# Designing a minibinder for the chi subunit of DNA polymerase III

The target is the chi subunit of DNA polymerase III from Pseudomonadota.

Target sequence: MSRFDFYHLQRSTLEDALPRLLARVRKGDQRAVVMAGSPERVDGLNSLLWTFDAGSWLPHGTARDGDGADQPVWLTIDEENPNGAEVLVLTDGVWPSDPARFARILLLFDGGDDSAVARARGHWKAMRENGHELHYWQQDERGGWEEKARAAADPGPSKS

Starting binder sequence: SLLELEREKEEAEELRREVEEELDELDDELDINDAFHLMSKAQRAAEKRGAGEPIQRLAASIAASGERISREEARELFAEFFEEIDELIEEAQ

Predicted structure:
């Protein structure tokens, strides 16, 4: 049983949202894996995390950098957890075979892409049927996150 | 302890050498992503000291070069960073 947070990106971009969400994860002394859709995205997110806020430092690494076990944030295209992370962040519409290996999953999806929204809805339904705790977030006009739906965890057997 | 500080100094020198060696293997003009890959070595040197200001200045200086940075400029930026790390280690005595 895991917790899934679905972040519906509207006017804010992945580049606006991801560093702030990771900073909250790190403030809680948790580690994260960020799973991206391409090596080019990994490079872009790597640069972003070095430069998003001049007063902040989010230590992170990629497969090119190595030392996965020592990285508090790991950026990858693969389904892996070399840093023992509690938190999985999904971008670019990726969905691994077993996201529930992580205690918490943050799905960031592009609200301007109807297929991305439809896929997220399908994942919501499937994870709800498996009894996971679910939270759905949308941004207001000021970029703050408002919870728009939730499903409580169901620790009993789920219906087939 | 003085022994722990000597080990830290040796590790920082090794990381600096690794950066210099990687720069020597690259073209005269680097893709910015190559420069940010080298940041992983700087990160390791900074972590023991919690040296957030030096590493953020380094990142900002690399970013100010745009999509490409000359190898010579990158070498200077990383050298300045490692000199700041050395100073922080010496101040910890």
């Amino acid at each position: 049983m895991s917790r899934f947070d679905f972040y519906h990106l509207q006017r804010s971009t992945l580049e606006d949202a991801l560093p702030r969400l990771l900073a909250r994860v790190r403030k809680g002394d948790q580690r994260a894996v960020v799973m991206a859709g391409s090596p080019e995205r990994v490079d872009g997110l790597n640069s972003l995390l070095w430069t998003f806020d001049a007063g902040s430092w989010l230590p992170h690494g990629t497969a090119r950098d190595g030392d996965g076990a020592d990285q508090p944030v790991w950026l990858t295209i693969d389904e892996e957890n070399p840093n023992g992370a509690e938190v999985l962040v999904l971008t670019d519409g990726v969905w691994p075979s077993d996201p529930a290996r992580f205690a918490r999953i943050l799905l960031l999806f592009d609200g301007g892409d109807d297929s991305a929204v439809a896929r997220a809805r399908g994942h919501w339904k499937a994870m709800r049927e498996n009894g996971h705790e679910l939270h759905y977030w949308q941004q207001d006009e000021r970029g703050g996150w408002e919870e728009k739906a939730r499903a409580a965890a169901d620790p009993g057997p789920s219906k087939s | 302890s003085l022994l722990e500080l000597e080990r830290e100094k040796e590790e920082a020198e090794e990381l600096r050498r690794e950066v210099e060696e990687e720069l020597d293997e690259l073209d005269d003009e680097l893709d910015i992503n190559d420069a940010f890959h080298l940041m992983s070595k700087a990160q390791r040197a900074a972590e023991k000291r919690g040296a957030g200001e030096p590493i953020q200045r380094l990142a900002a200086s690399i970013a100010a070069s745009g999509e490409r940075i000359s190898r010579e400029e990158a070498r200077e930026l990383f050298a300045e960073f490692f000199e700041e790390i050395d100073e922080l280690i010496e101040e910890a005595q």

Every structure and binding outcome here comes from computation rather than experiment.

## Helix 2 and the target's tryptophans

Should we expect F36→E + M39→R + A46→L + A51→L to leave binding intact, or change it? Prediction: change it, much for the worse. In the starting design, our reference, binder F36 lies against target S47, W50 and T51, while binder M39 covers W50. The binder's A46 rests on target W57, and its A51 grazes that ring. The variant has no reliable pose, plausibly because charges now face a largely nonpolar surface.

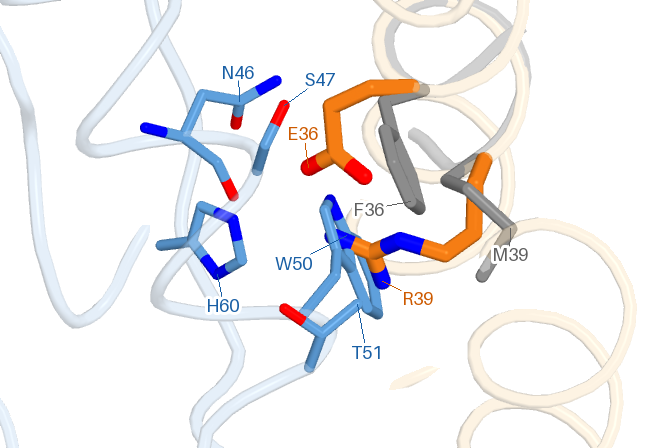
Binder F36→E and M39→R near target S47, W50 and T51, laid onto the earlier pose, with old side chains gray, new ones orange and target residues blue. Here and below, any dashes link polar atoms that lie close in one sampled model; a bond that most other predictions lack is treated as absent in the text.

Does the S40→L + Q43→E + E47→D + G50→D variant lose affinity? Prediction: yes, a great deal. In the reference, binder Q43 nestles against target W50, W57 and P59 and hydrogen-bonds to Q71 and the H60 backbone. Binder S40 meets target D65, and binder E47 and G50 border target W57. No convincing complex emerges. Glutamate keeps glutamine's shape but cannot donate hydrogen bonds, which may contribute.

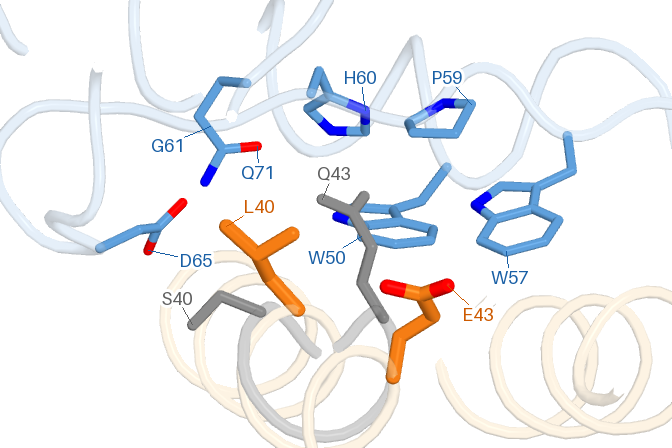
Binder Q43→E and S40→L, laid onto the earlier pose, near target W50, H60, D65 and Q71.

Is F36→H + A46→M + A51→F + I55→W likely to harm binding? Prediction: yes, severely. The binder's I55, on helix 3, normally spans target W50 and W57. This step enlarges all of the replaced residues near W57 and makes binder position 36 more polar. Crowding is a possible cause, but without a dependable pose we cannot tell.

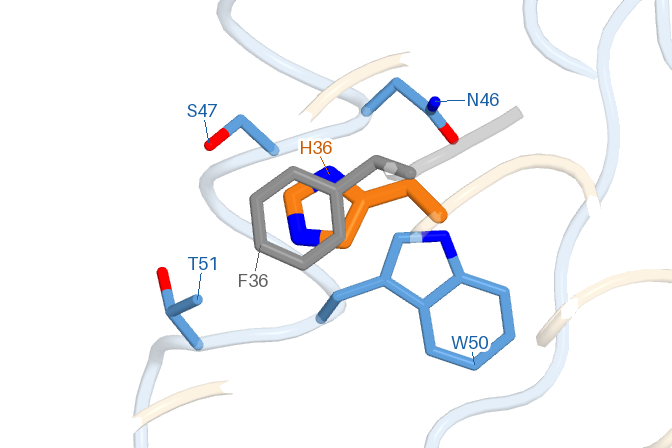
Binder F36→H beside target N46, S47, W50 and T51.

Would M39→Y + S40→T + R44→T + I55→Y preserve binding, or alter it? Prediction: alter it, greatly for the worse. Tyrosines replace binder M39 and I55, both of which touch target W50, and their rigid rings may fit poorly there. Threonine also cannot reproduce the salt bridge from binder R44 to target D67. The model cannot place this variant with confidence.

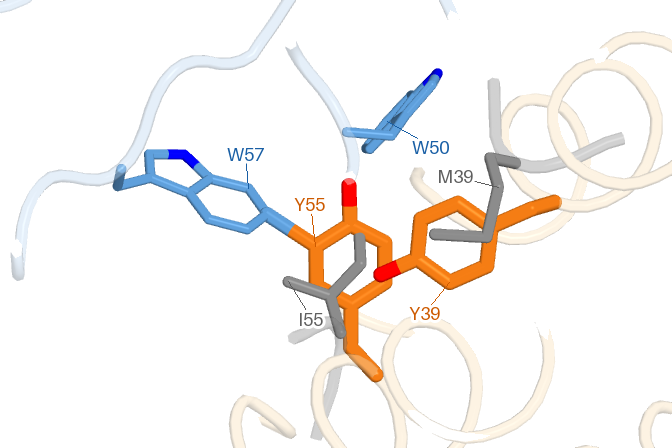
Binder I55→Y and M39→Y beside target W50 and W57.

Does Q43→E + I55→T cost the binder affinity? Prediction: yes, the loss is large. Both binder positions touch target W50 and W57 in the reference, and again no reliable pose remains. One replacement adds a charge and the other trades hydrocarbon for a hydroxyl, so either could make burying those rings less favorable.

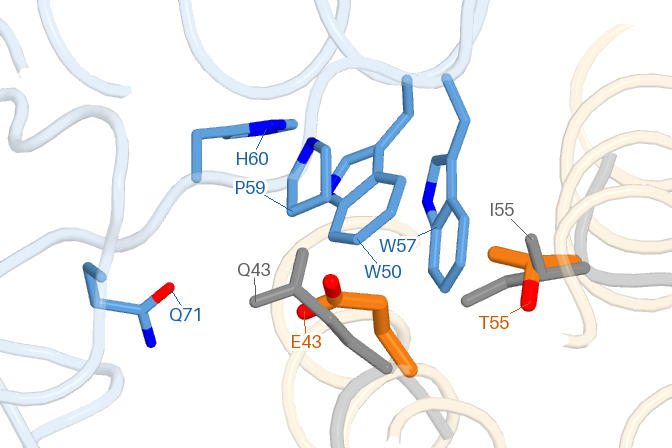
Binder Q43→E and I55→T with target W50, W57, H60 and Q71.

## Helix 3 and the acidic edge of the site

Is D34→E + S40→G + Q56→E + A59→T likely to be harmful? Prediction: yes, plainly so. Binder D34 had a salt bridge to target R64, which the longer E34 only brushes, and G40 gives up close packing on target D65. Binder E56 lies against target G55 and S56, but lacks glutamine's hydrogen bond to the S56 backbone and its contact with W57. Binder T59 still touches target W50. New hydrogen bonds from the binder's F36 backbone to target W50 and from its Q43 to target W57 apparently do not compensate.

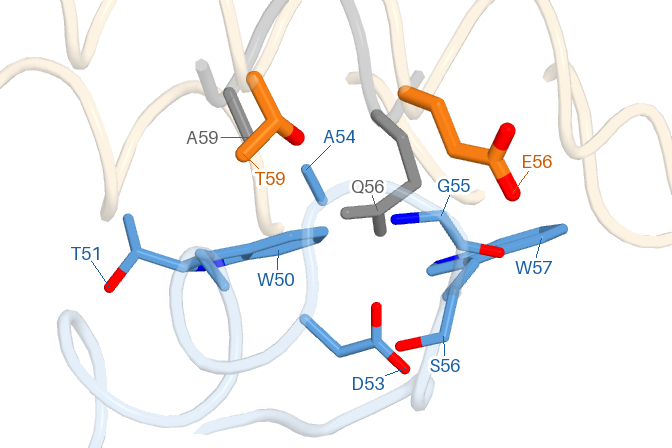
Binder Q56→E and A59→T near target W50, G55, S56 and W57.

Should we expect D34→E + M39→W + Q43→P + A59→L to leave binding as it is? Prediction: no, it changes much for the worse. Proline removes the hydrogen-bonding side chain of binder Q43 and may distort helix 2. Binder positions 39 and 59 both grow beside target W50, and the aspartate that paired with target R64 is lengthened. With no trustworthy pose, these effects cannot be separated.

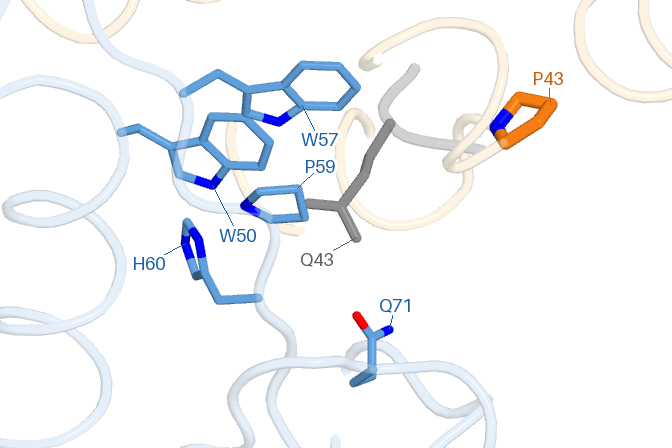
Binder Q43→P, laid onto the earlier pose, among target W50, W57, P59, H60 and Q71.

Does the F36→E + E47→P variant lose affinity? Prediction: yes, heavily. Binder E36 hydrogen-bonds to target S47 and still touches W50, but no longer covers T51. Binder P47 loses the contact with target W57. Elsewhere, binder Q43 trades its bond to target Q71 for one to W57, and binder S40 gains a bond to target D65. Added polar contacts seem a poor exchange for lost packing, and proline may also strain the helix.

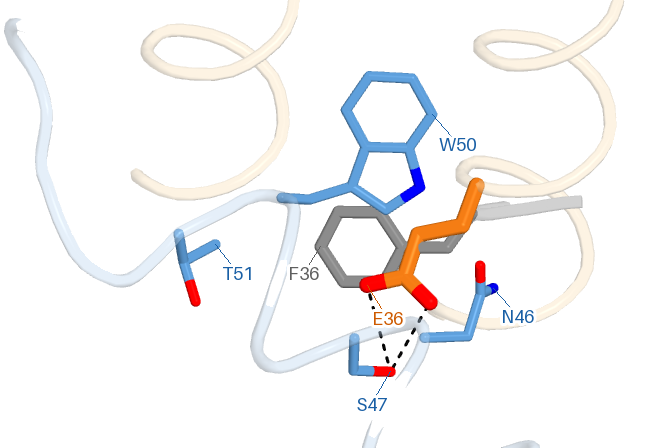
Binder F36→E beside target S47, W50 and T51.

Is S40→A + R44→E + E47→M + I55→F likely to hurt binding? Prediction: yes, badly. Binder A40 still meets target D65, M47 reaches target P59 as well as W57, and F55 touches both tryptophans. However, binder A59 comes off target W50, and the salt bridge to target D67 disappears. Binder E44 puts a negative charge near target D67 and D70, so repulsion is a reasonable suspect.

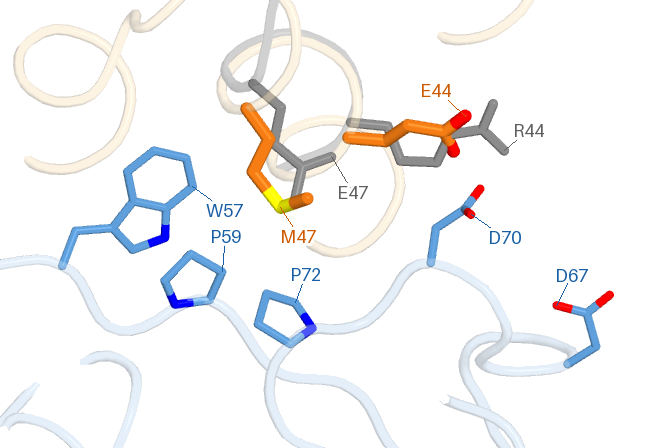
Binder E47→M and R44→E near target W57, P59, D67 and D70.

Will N33→Y + S40→G + R44→Q + E47→K leave binding intact, or change it? Prediction: change it, far for the worse. Binder Y33 extends from target D43 to S47. Binder K47 keeps the contact with target W57 and bonds to the D70 backbone, while binder H37 gains bonds to target D43 and T62. Against this, binder Q44 loses the salt bridge to target D67, and G40 only skims the surface. These contacts do not readily explain so large a drop.

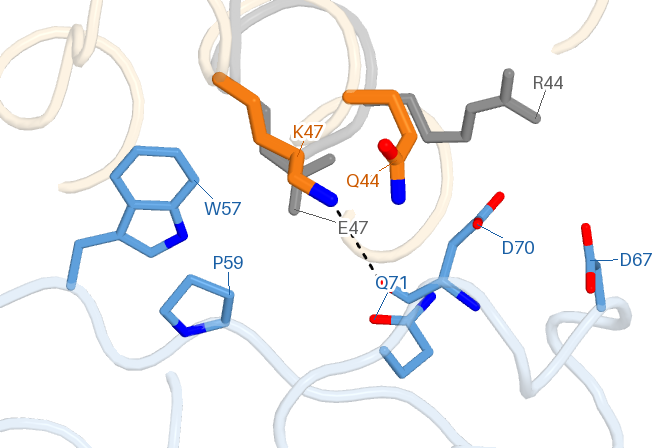
Binder E47→K and R44→Q near target W57, D67, D70 and Q71.

## The target surface from W50 to P72

Does N33→T + F36→E + Q43→K + E47→D weaken binding? Prediction: yes, drastically. The binder's contacts with target D43 and W57, through N33 and E47, are both altered, and charges replace F36 and Q43 beside target W50. No credible pose results. Lysine can donate hydrogen bonds but cannot accept them, so it is probably a poor substitute for glutamine.

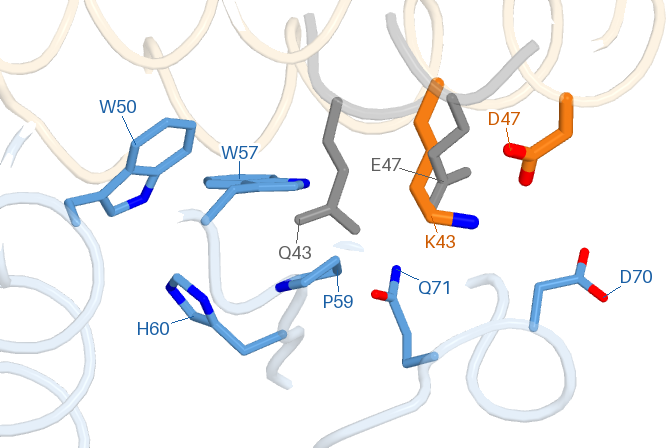
Binder Q43→K and E47→D with target W50, W57, H60, D70 and Q71.

Is S40→G + E47→F likely to be harmful? Prediction: no, it is likely beneficial. Where binder E47 rested only on target W57, F47 spreads across W57, P59 and D70. An uncharged ring plausibly suits tryptophan and proline, and it removes a negative charge near D70. Binder G40 exchanges packing on target D65 for a backbone hydrogen bond to Q71.

The binder's F36 backbone also bonds to target W50, and its H37 engages target D43 and N46, although its R44 loses the salt bridge to target D67. G40 appeared in two weaker variants too, so it is no guarantee of improvement, and neither replacement is tested alone. Both carry forward into the new reference.

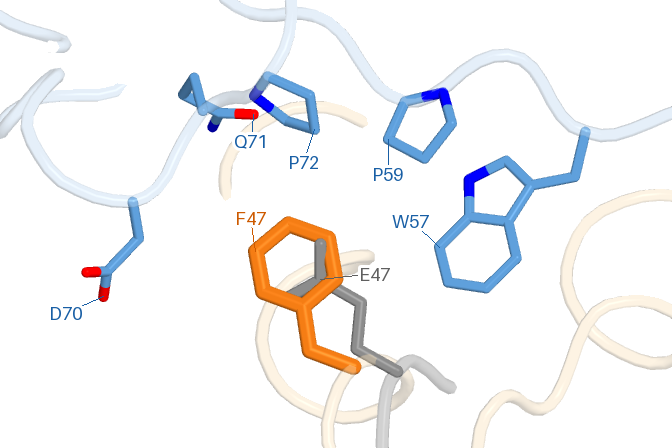
Binder E47→F against target W57, P59, D70, Q71 and P72.

Should we expect D31→P + K41→R + I55→M + A59→I to leave binding intact, or change it? Prediction: change it, for the better. Binder M55 keeps both target tryptophans, and I59 reaches W57 as well as W50, suggesting a better-filled nonpolar patch. Binder position 31 makes no lasting target contact before or after, and R41 only grazes target R64, D65 and G66.

Binder F47 now reaches target P72 too, while the binder's N33, H37 and R44 give up contacts with target S47, N46 and D67, respectively. The credit cannot be divided, and all four replacements enter the reference.

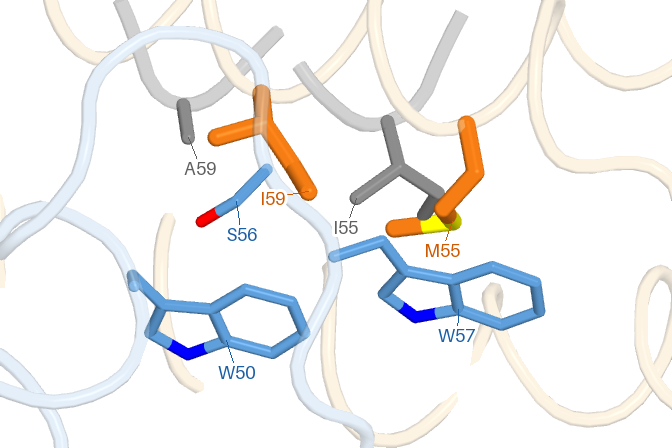
Binder I55→M and A59→I beside target W50, S56 and W57.

Does the E11→S + F47→W variant lose affinity? Prediction: yes, clearly. Binder position 11, on helix 1, makes no steady target contact in either form, and W47 touches the same target residues as F47. Binder R44 regains its salt bridge to target D67 and Q43 adds packing on target W57, but G40 loses its bond to target Q71. The larger ring may shift the fit, or serine may destabilize helix 1; the contacts do not settle it.

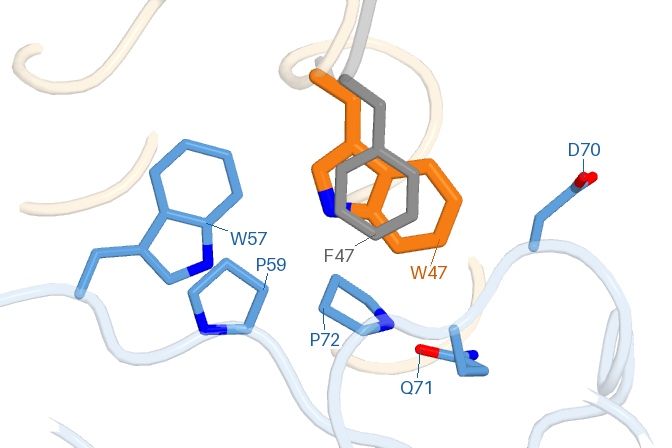
Binder F47→W against target W57, P59, D70, Q71 and P72.

Is Q43→M + A46→I likely to damage binding? Prediction: yes, severely. In the reference, binder Q43 hydrogen-bonds to target W57, Q71 and the H60 backbone, a role methionine cannot fill. Isoleucine adds branched bulk where binder A46 meets target W57. Either could explain why no reliable pose is found.

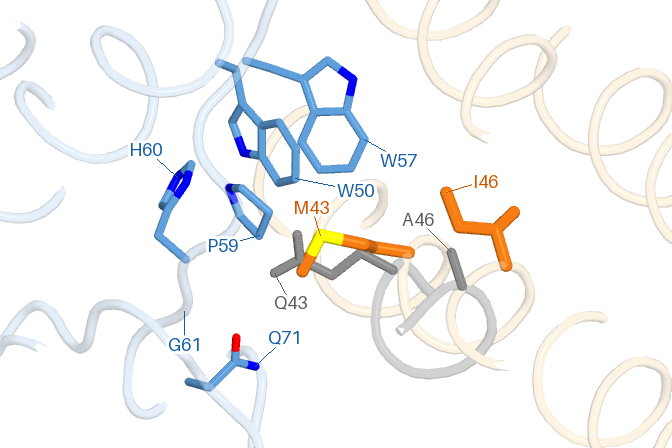
Binder Q43→M and A46→I among target W50, W57, P59, H60 and Q71.

## What the target asks of a binder

The best design carries D31→P + S40→G + K41→R + E47→F + I55→M + A59→I. It is predicted to bind far better than the start, with a confidently modelled interface.

Final binder sequence: SLLELEREKEEAEELRREVEEELDELDDELPINDAFHLMGRAQRAAFKRGAGEPMQRLIASIAASGERISREEARELFAEFFEEIDELIEEAQ

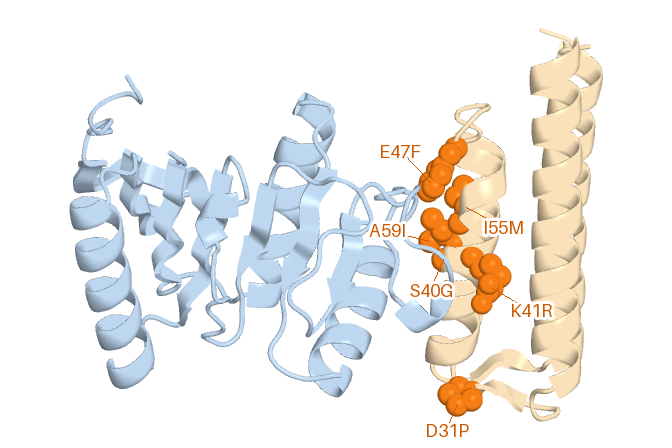
The final complex, with the target pale blue, the binder pale orange and side chains that differ from the start as orange spheres.

The predictions favor closely fitted nonpolar cover for target W50 and W57, supplied by binder F36, M39, A46, M55 and I59. They also favor phenylalanine at binder position 47, lying across target W57, P59 and D70 to P72. Within this patch they favor glutamine at binder position 43: every variant that replaces it lacks a reliable pose, though each carries other replacements too.

Around the edge, the favored design pairs binder D34 with target R64 and binder R44 with target D70. Binder H37 hydrogen-bonds to target D43, T62 and D65, the G40 backbone to target Q71, and binder Q56 to the target's G55 backbone.

The predictions disfavor variants with charges at binder positions 36, 39 or 43, anything larger than alanine at 46, aromatic rings at 39 or 55, or proline at 43 or 47. These cautions all come from combined replacements, so they describe patterns rather than isolated effects.